# A nanobody against a Dankookia rubra aldehyde dehydrogenase family protein

The target was an aldehyde dehydrogenase family protein from Dankookia rubra, possibly a single domain of it.

Target sequence: MTSTDTELLELCAAWRQAVDRFIPIADRLAGMLDRDWSAADRVLNKEVEGEVFGLERRIFDTEAATLAGLKAKAGVLDYMDTAMGVSPNSEYAASLVTDIVALGAAW

Starting nanobody, numbered sequentially along the chain: EVQLVESGGGLVQAGGSLRLSCAASGSTVRVSNVGWYRQAPGKQRVVVASIMRGGYIWYSNSVKGRFTISRDNAKNTVYLQMNSLKPEDTAVYYCWLTSEDDDEYWGQGTQVTVSS

Structure prediction before any mutation:
Amino acid sequence: MTSTDTELLELCAAWRQAVDRFIPIADRLAGMLDRDWSAADRVLNKEVEGEVFGLERRIFDTEAATLAGLKAKAGVLDYMDTAMGVSPNSEYAASLVTDIVALGAAW
Amino acid sequence: EVQLVESGGGLVQAGGSLRLSCAASGSTVRVSNVGWYRQAPGKQRVVVASIMRGGYIWYSNSVKGRFTISRDNAKNTVYLQMNSLKPEDTAVYYCWLTSEDDDEYWGQGTQVTVSS
Repeated sequence: MTSTDTELLELCAAWRQAVDRFIPIADRLAGMLDRDWSAADRVLNKEVEGEVFGLERRIFDTEAATLAGLKAKAGVLDYMDTAMGVSPNSEYAASLVTDIVALGAAW
Repeated sequence: EVQLVESGGGLVQAGGSLRLSCAASGSTVRVSNVGWYRQAPGKQRVVVASIMRGGYIWYSNSVKGRFTISRDNAKNTVYLQMNSLKPEDTAVYYCWLTSEDDDEYWGQGTQVTVSS
């Protein structure tokens, strides 16, 4: 267990960049019936989704060890809501709560 | 076998609200593209709201601010909360799901009728 959150912060920054690439692609495709997507669009969408999902998993599987790490994970949940309209995933919210409880016990 | 079972449609006066539900079995909502489309008489089907498996939520301009799509992964269910309903929202509303393998599935549809 690290005493810093350098890797977590890098994951959150990478996630933000991946989401910002994903949003315009998703906005174009989400308004079309899936049967109307081209094969190239299906491949593109899977690649970009895979990057976003992979980073989310790594972020919320990583314990936050500092206030900065907690704020970064909370910022990810906030951006999901404000930029993508996604209600907080209960699993991801529980990860943040677990970190808060663990960090609070060390105080 | 994938089944989508819709409920919650009906007749409502303009300005009213309805909540549509779509219970899925045989496929997992969390890893699927899911959403709602509608078809009014004599019109083409149009996507109303969707959740991409990557997390992005999309709304057509005609329903932004009035409709809210959500999902409950534990119940494997997709919802559409429809507020401030207008006669122009009258249509058959269909739940749809596209699996990780790009197989598409549709519900039976539920009629929403908004009277003036």

All structures here were modeled, and every effect on binding is a computed estimate that has not been tested experimentally.

## CDR2 and the helix around target D27

The first mutant carried Y56K in CDR2, and predicted affinity fell sharply from the baseline, which was the starting design. The tyrosine had rested against target F22, I23, A26, D27 and M84 and hydrogen-bonded to D27. The lysine mutant could not be placed reliably. A positive charge might seem a natural partner for that aspartate, but a thin, flexible chain probably could not cover the largely nonpolar patch as the ring had.

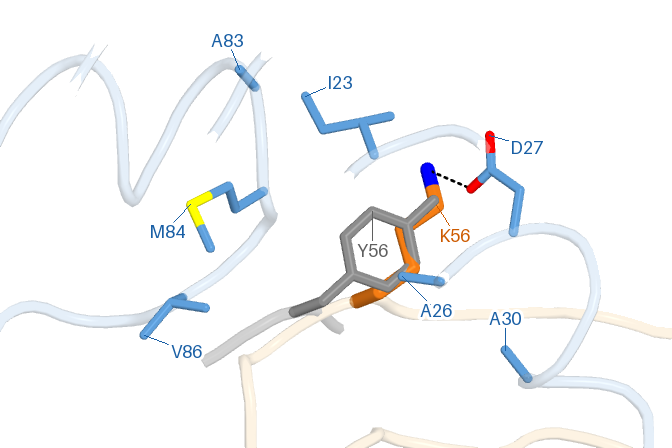
Y56K near target I23, A26, D27 and M84, with the old side chain in gray, the new one in orange and target residues in blue. Throughout, dashed lines are the polar contacts of just the one model drawn; some don't hold up in repeat predictions, and the text doesn't count them.

M52K, also in CDR2, made the nanobody less likely to bind, by the model. The methionine had lain against target A26, A30 and W37, and with lysine the docking became uncertain. The two side chains have similar reach, so the likely cost was burying a charge among methyl groups and an indole ring.

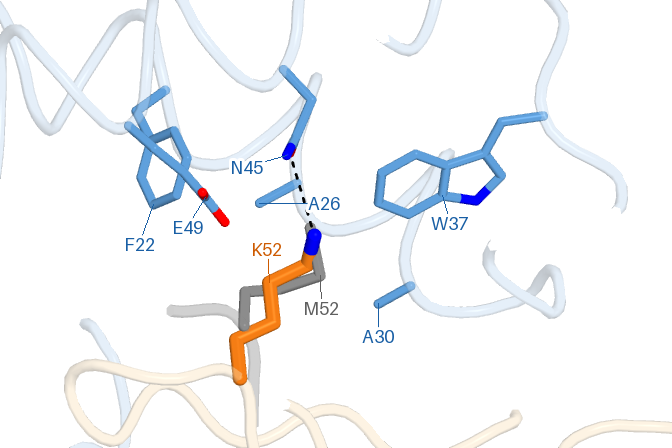
M52K among target F22, A26, A30, W37 and E49.

A large drop in predicted affinity followed W58R. This CDR2 tryptophan had covered target D27, A30 and G31 while donating a hydrogen bond to D27, and the mutant had no dependable binding mode. Alanine and glycine leave a shallow surface with exposed backbone, which presumably suited a broad ring better than a charged, mobile arginine.

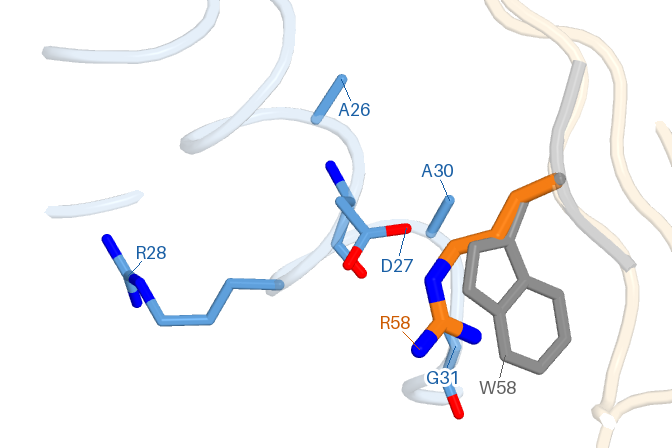
W58R, superimposed on the earlier design's pose, beside target D27, A30 and G31.

With Y56H, predicted affinity fell, though less steeply than with lysine. Histidine kept an aromatic ring, but a smaller and more polar one, which may have been unable both to cover target F22 and I23 and to reach D27. The modeled complex was too uncertain to confirm this.

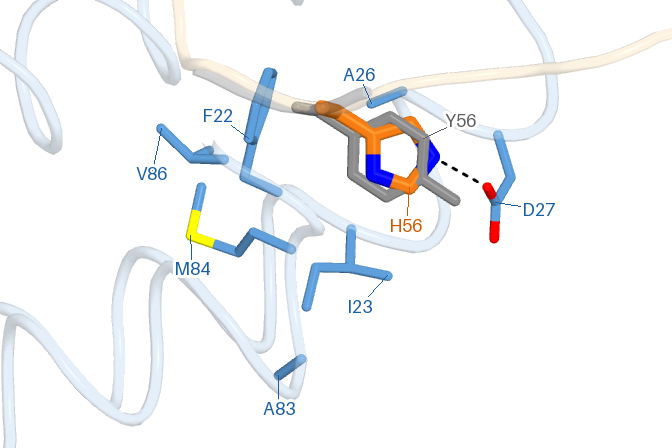
Y56H facing target F22, I23, D27 and M84.

The model rated W58H much less likely to bind and found no convincing arrangement for it. Histidine can donate a hydrogen bond from a ring nitrogen, as tryptophan had to target D27, but offers far less surface to A30 and G31. Together with the arginine result, this suggested that the indole's size and hydrophobicity mattered.

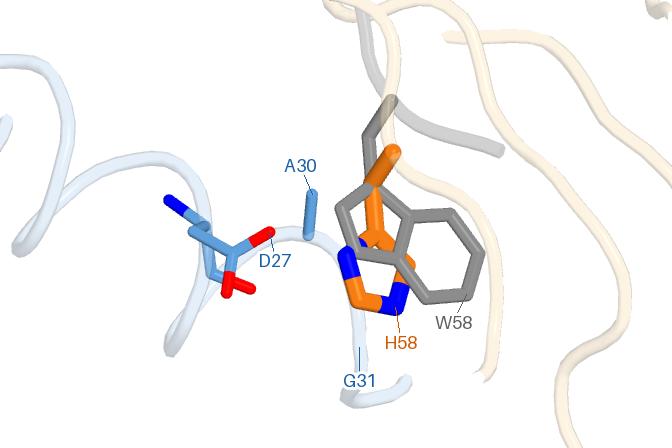
W58H next to target D27, A30 and G31.

## The edges of the site and CDR3

R30S, in CDR1, left predicted affinity essentially unchanged. The arginine had sat near target R57, a potentially repulsive pairing, while serine made no lasting contact with the target. Long, exposed side chains can often turn away from each other, so there may have been little repulsion to relieve. The replacement was not kept.

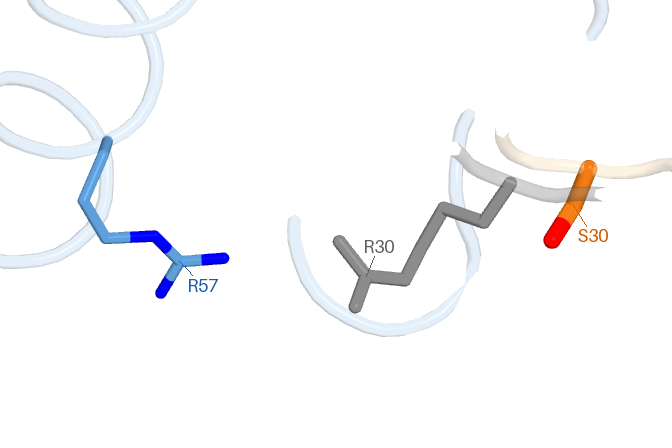
R30S and target R57.

Predicted affinity fell with G55T in CDR2. The glycine had only grazed target M84 and V86, and the mutant's position was poorly defined, so the contacts did not explain the loss. One possibility was that threonine, which branches right next to the backbone, fitted badly into this turn.

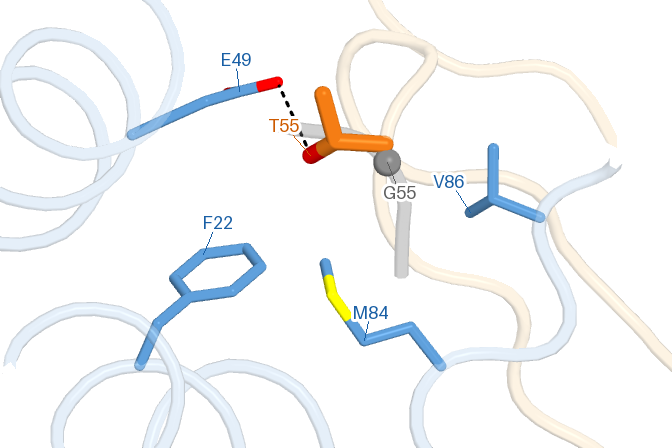
G55T amid target F22, E49, M84 and V86.

The CDR3 mutant E104F was about as likely to bind as the baseline, by the model, and was not carried forward. Glutamate had leaned on target D34 and R35, making a salt bridge with R35 and a hydrogen bond to its backbone. Phenylalanine lost those polar links but stayed against both residues. Its ring may have compensated, since an exposed salt bridge competes with water and often contributes little.

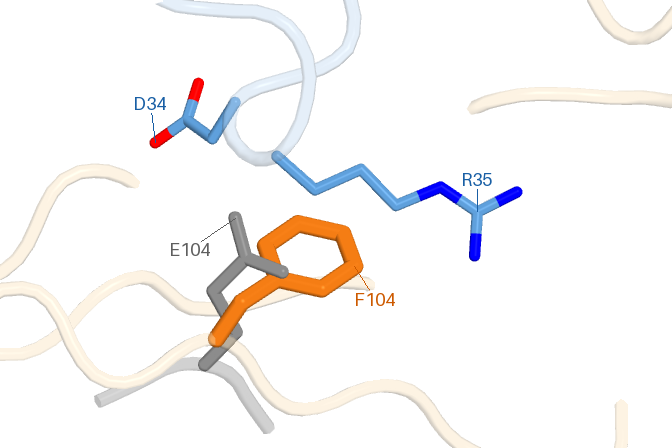
E104F alongside target D34 and R35.

T98V, in the same loop, lowered predicted affinity severely. Threonine had touched target D34 and hydrogen-bonded to it, and the valine mutant yielded no trustworthy complex. Because valine has nearly the same shape, with a methyl in place of the hydroxyl, the result suggested that the aspartate needed a polar partner here in this baseline.

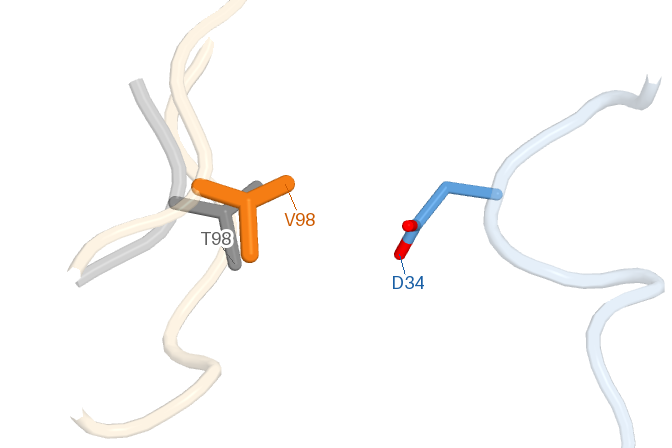
T98V beside target D34.

## The CDR2 turn and the helix around target E49

G55L made no appreciable difference to predicted affinity, and the starting design remained the baseline. Where glycine had brushed target M84 and V86, leucine reached F22, E49 and F53. The position therefore had room for a side chain, consistent with threonine's trouble being its branching or polarity. The extra packing may have been offset by the loss of glycine's backbone freedom.

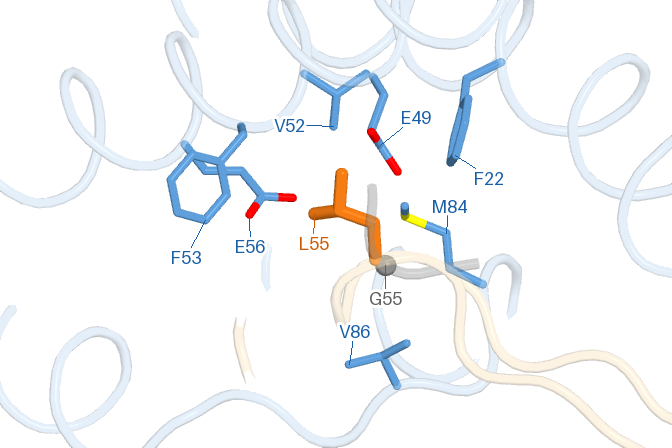
G55L with target F22, E49, F53, M84 and V86.

Y56S left the nanobody far less likely to bind, by the model, which could not settle on a placement. Serine kept a hydroxyl but held it close to the backbone, probably out of reach of target D27. It also had no ring to lay over target F22, I23, A26 and M84.

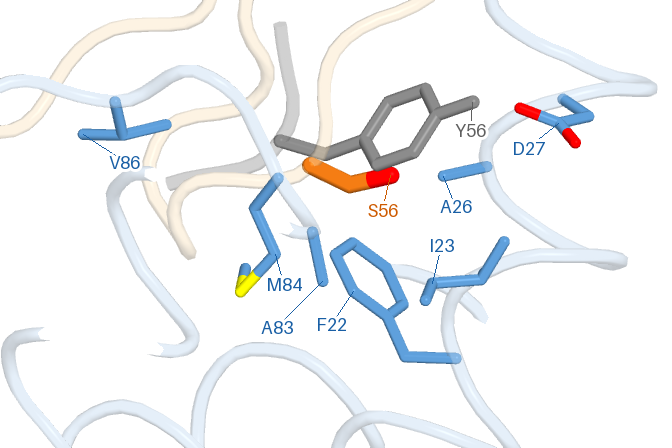
Y56S opposite target F22, I23, A26, D27 and M84.

With G54A in CDR2, predicted affinity rose, and this mutant became the baseline. Glycine had offered a backbone hydrogen bond to target E49, whereas alanine nestled against F22 and E49. Elsewhere, binder framework residue W106 lost its contact with target R35. The added methyl plausibly filled a small gap, and it may also have stiffened the turn.

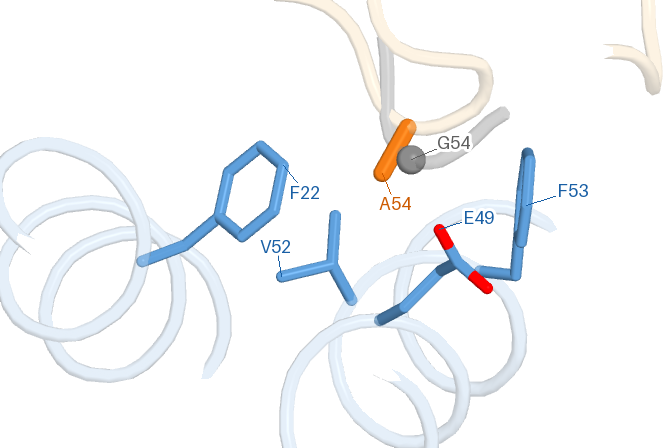
G54A near target F22, E49, V52 and F53.

Adding D102E in CDR3 to that baseline left predicted affinity about level. Aspartate had formed a salt bridge with target K46, which the longer glutamate hardly met. Meanwhile binder R30 gained a salt bridge with target E91, and binder V31 took over from binder R53 against target F53. These shifts may have canceled out, and the aspartate stayed.

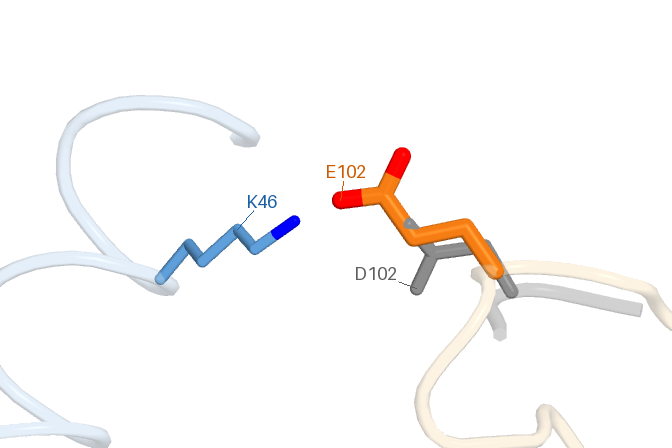
D102E and target K46.

## The surface from target F22 to W37

Y56L brought a steep fall in predicted affinity. In the G54A baseline, tyrosine had covered target F22, I23, A26 and D27 and still hydrogen-bonded to D27, while the leucine mutant could not be docked with any certainty. Hydrophobicity alone seemed insufficient, as leucine has neither a flat face nor a polar tip.

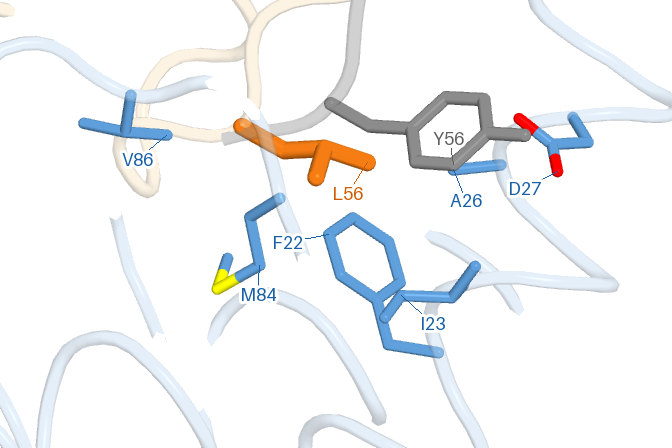
Y56L beside target F22, I23, A26 and D27.

Y56S, now on the G54A baseline, was again much less likely to bind, by the model. No reliable complex emerged once the ring spanning target F22, I23, A26 and D27 was gone. The packing added by binder A54 apparently could not make up for it.

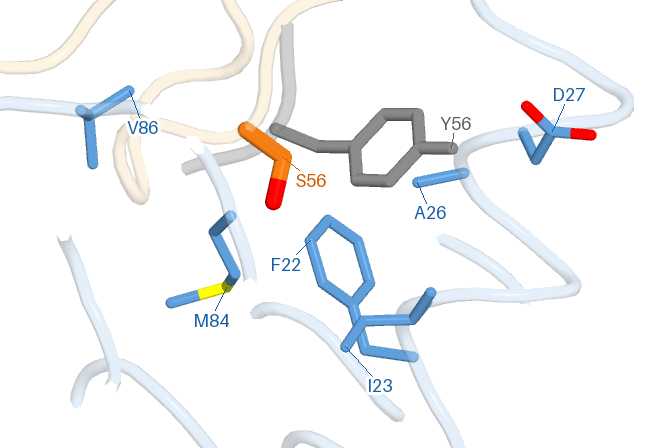
Y56S, laid onto the earlier design's pose, near target F22, I23, A26 and D27.

Predicted affinity fell heavily with S50Y, at the start of CDR2. The small serine had hydrogen-bonded to the backbone of target A30, and the mutant's binding mode was unresolved. The two proteins approached closely here, so a tyrosine probably had no room and pushed them apart.

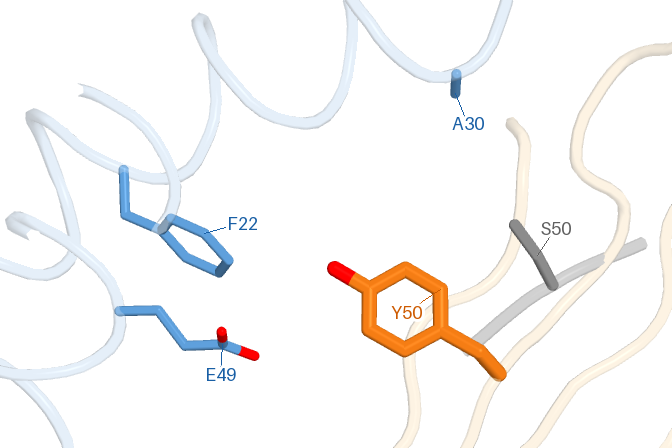
S50Y with target F22, A30 and E49.

N33R, in CDR1, made the nanobody more likely to bind, by the model. The asparagine, hydrogen-bonded to target D34 in the starting design, only skimmed D34, W37 and E49 in the current baseline. Arginine formed a salt bridge with target D34, hydrogen-bonded to the backbone of A30 and M32, and lay against A30 and W37. Its reach and multiple donors seemed well matched to this cluster of carbonyl and carboxylate oxygens.

Nearby, binder R53 and A54 gained backbone hydrogen bonds to target E49, and binder W96 met target L33. The salt bridge from binder R53 to target E49 was lost, as was the hydrogen bond from binder T98 to target D34, whose role the new arginine may have taken over. The baseline became N33R+G54A.

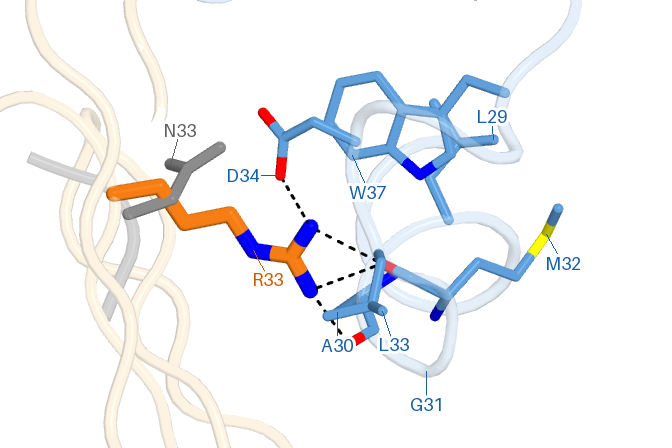
N33R among target A30, M32, D34 and W37.

Repeating Y56L on this baseline sent predicted affinity far down. Tyrosine had kept its hydrogen bond to target D27 and its seat on F22, I23, A26 and M84, and the leucine mutant again lacked a credible placement. The network around binder R33 did not appear to lessen the need for that ring.

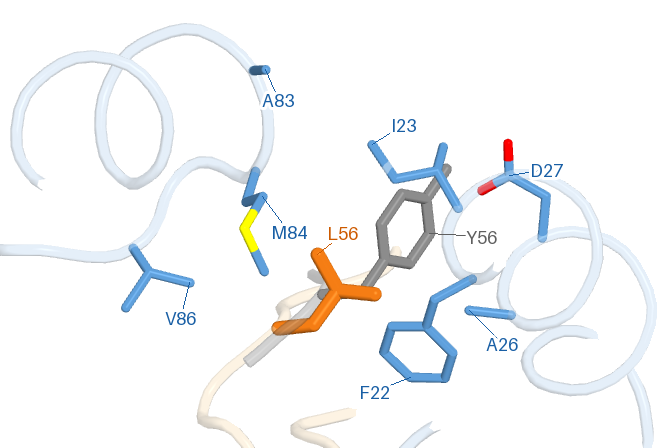
Y56L facing target F22, I23, A26, D27 and M84.

M52W raised predicted affinity and was kept. Methionine had by now been touching target F22, A26, A30 and W37, and tryptophan held all of these while extending to E49. Binder A54 shifted from target F22 to F53, binder S50 lost its hydrogen bond to target A30, and binder Y56 eased off target D27 while staying hydrogen-bonded to it. The large indole probably filled this mostly nonpolar hollow more completely, a reading that also fitted the loss with lysine.

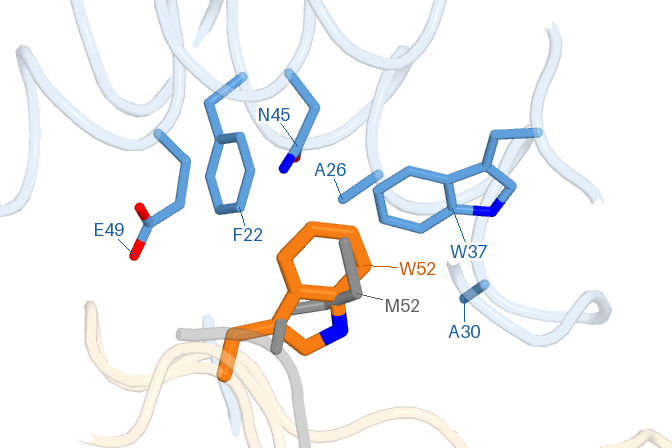
M52W surrounded by target F22, A26, A30, W37 and E49.

## The interface as a whole

The best design was N33R+M52W+G54A, which had a confidently modeled interface and a predicted affinity far above that of the start.

Final sequence: EVQLVESGGGLVQAGGSLRLSCAASGSTVRVSRVGWYRQAPGKQRVVVASIWRAGYIWYSNSVKGRFTISRDNAKNTVYLQMNSLKPEDTAVYYCWLTSEDDDEYWGQGTQVTVSS

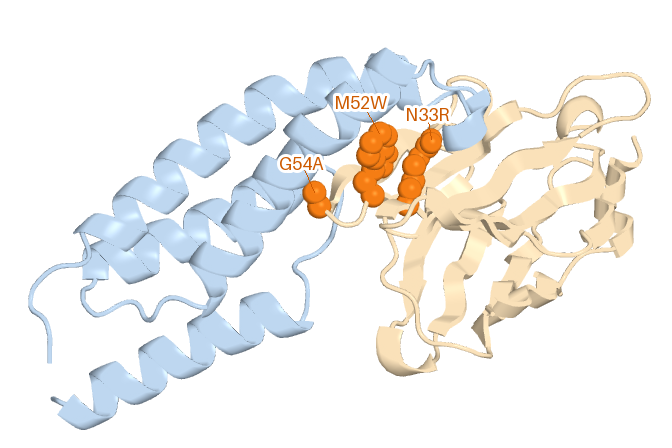
The final complex, with the target in pale blue, the binder in pale orange and the side chains of N33R+M52W+G54A as orange spheres.

The predictions favored large aromatic side chains in CDR2 against the target helix running from F22 to A30. Binder position 52 did best with tryptophan, 56 with a tyrosine that could reach target D27, and 58 with a tryptophan over target A30 and G31. Between these rings, a small alanine at binder position 54 suited the space beside target E49 and F53.

Around target D34, the model preferred polar partners, with arginine at binder position 33 and threonine at 98, although the latter was probed only before the arginine arrived. The final model also placed binder Y37, V47 and W96 against target L33, paired the backbones of binder I57 and target M84, and again showed binder R53 in a salt bridge with target E49. Those binder positions were never varied, so their importance remained unknown.

The predictions argued against smaller or positively charged side chains at binder positions 56 and 58, lysine at 52, a bulky ring at 50, threonine at 55 and valine at 98. Replacing charged residues at binder positions 30, 102 and 104 made little difference. What they favored was keeping binder Y56 and W58 while filling the nonpolar space beside target F22 and W37 and supplying hydrogen-bond donors to target D34 and the backbone near it.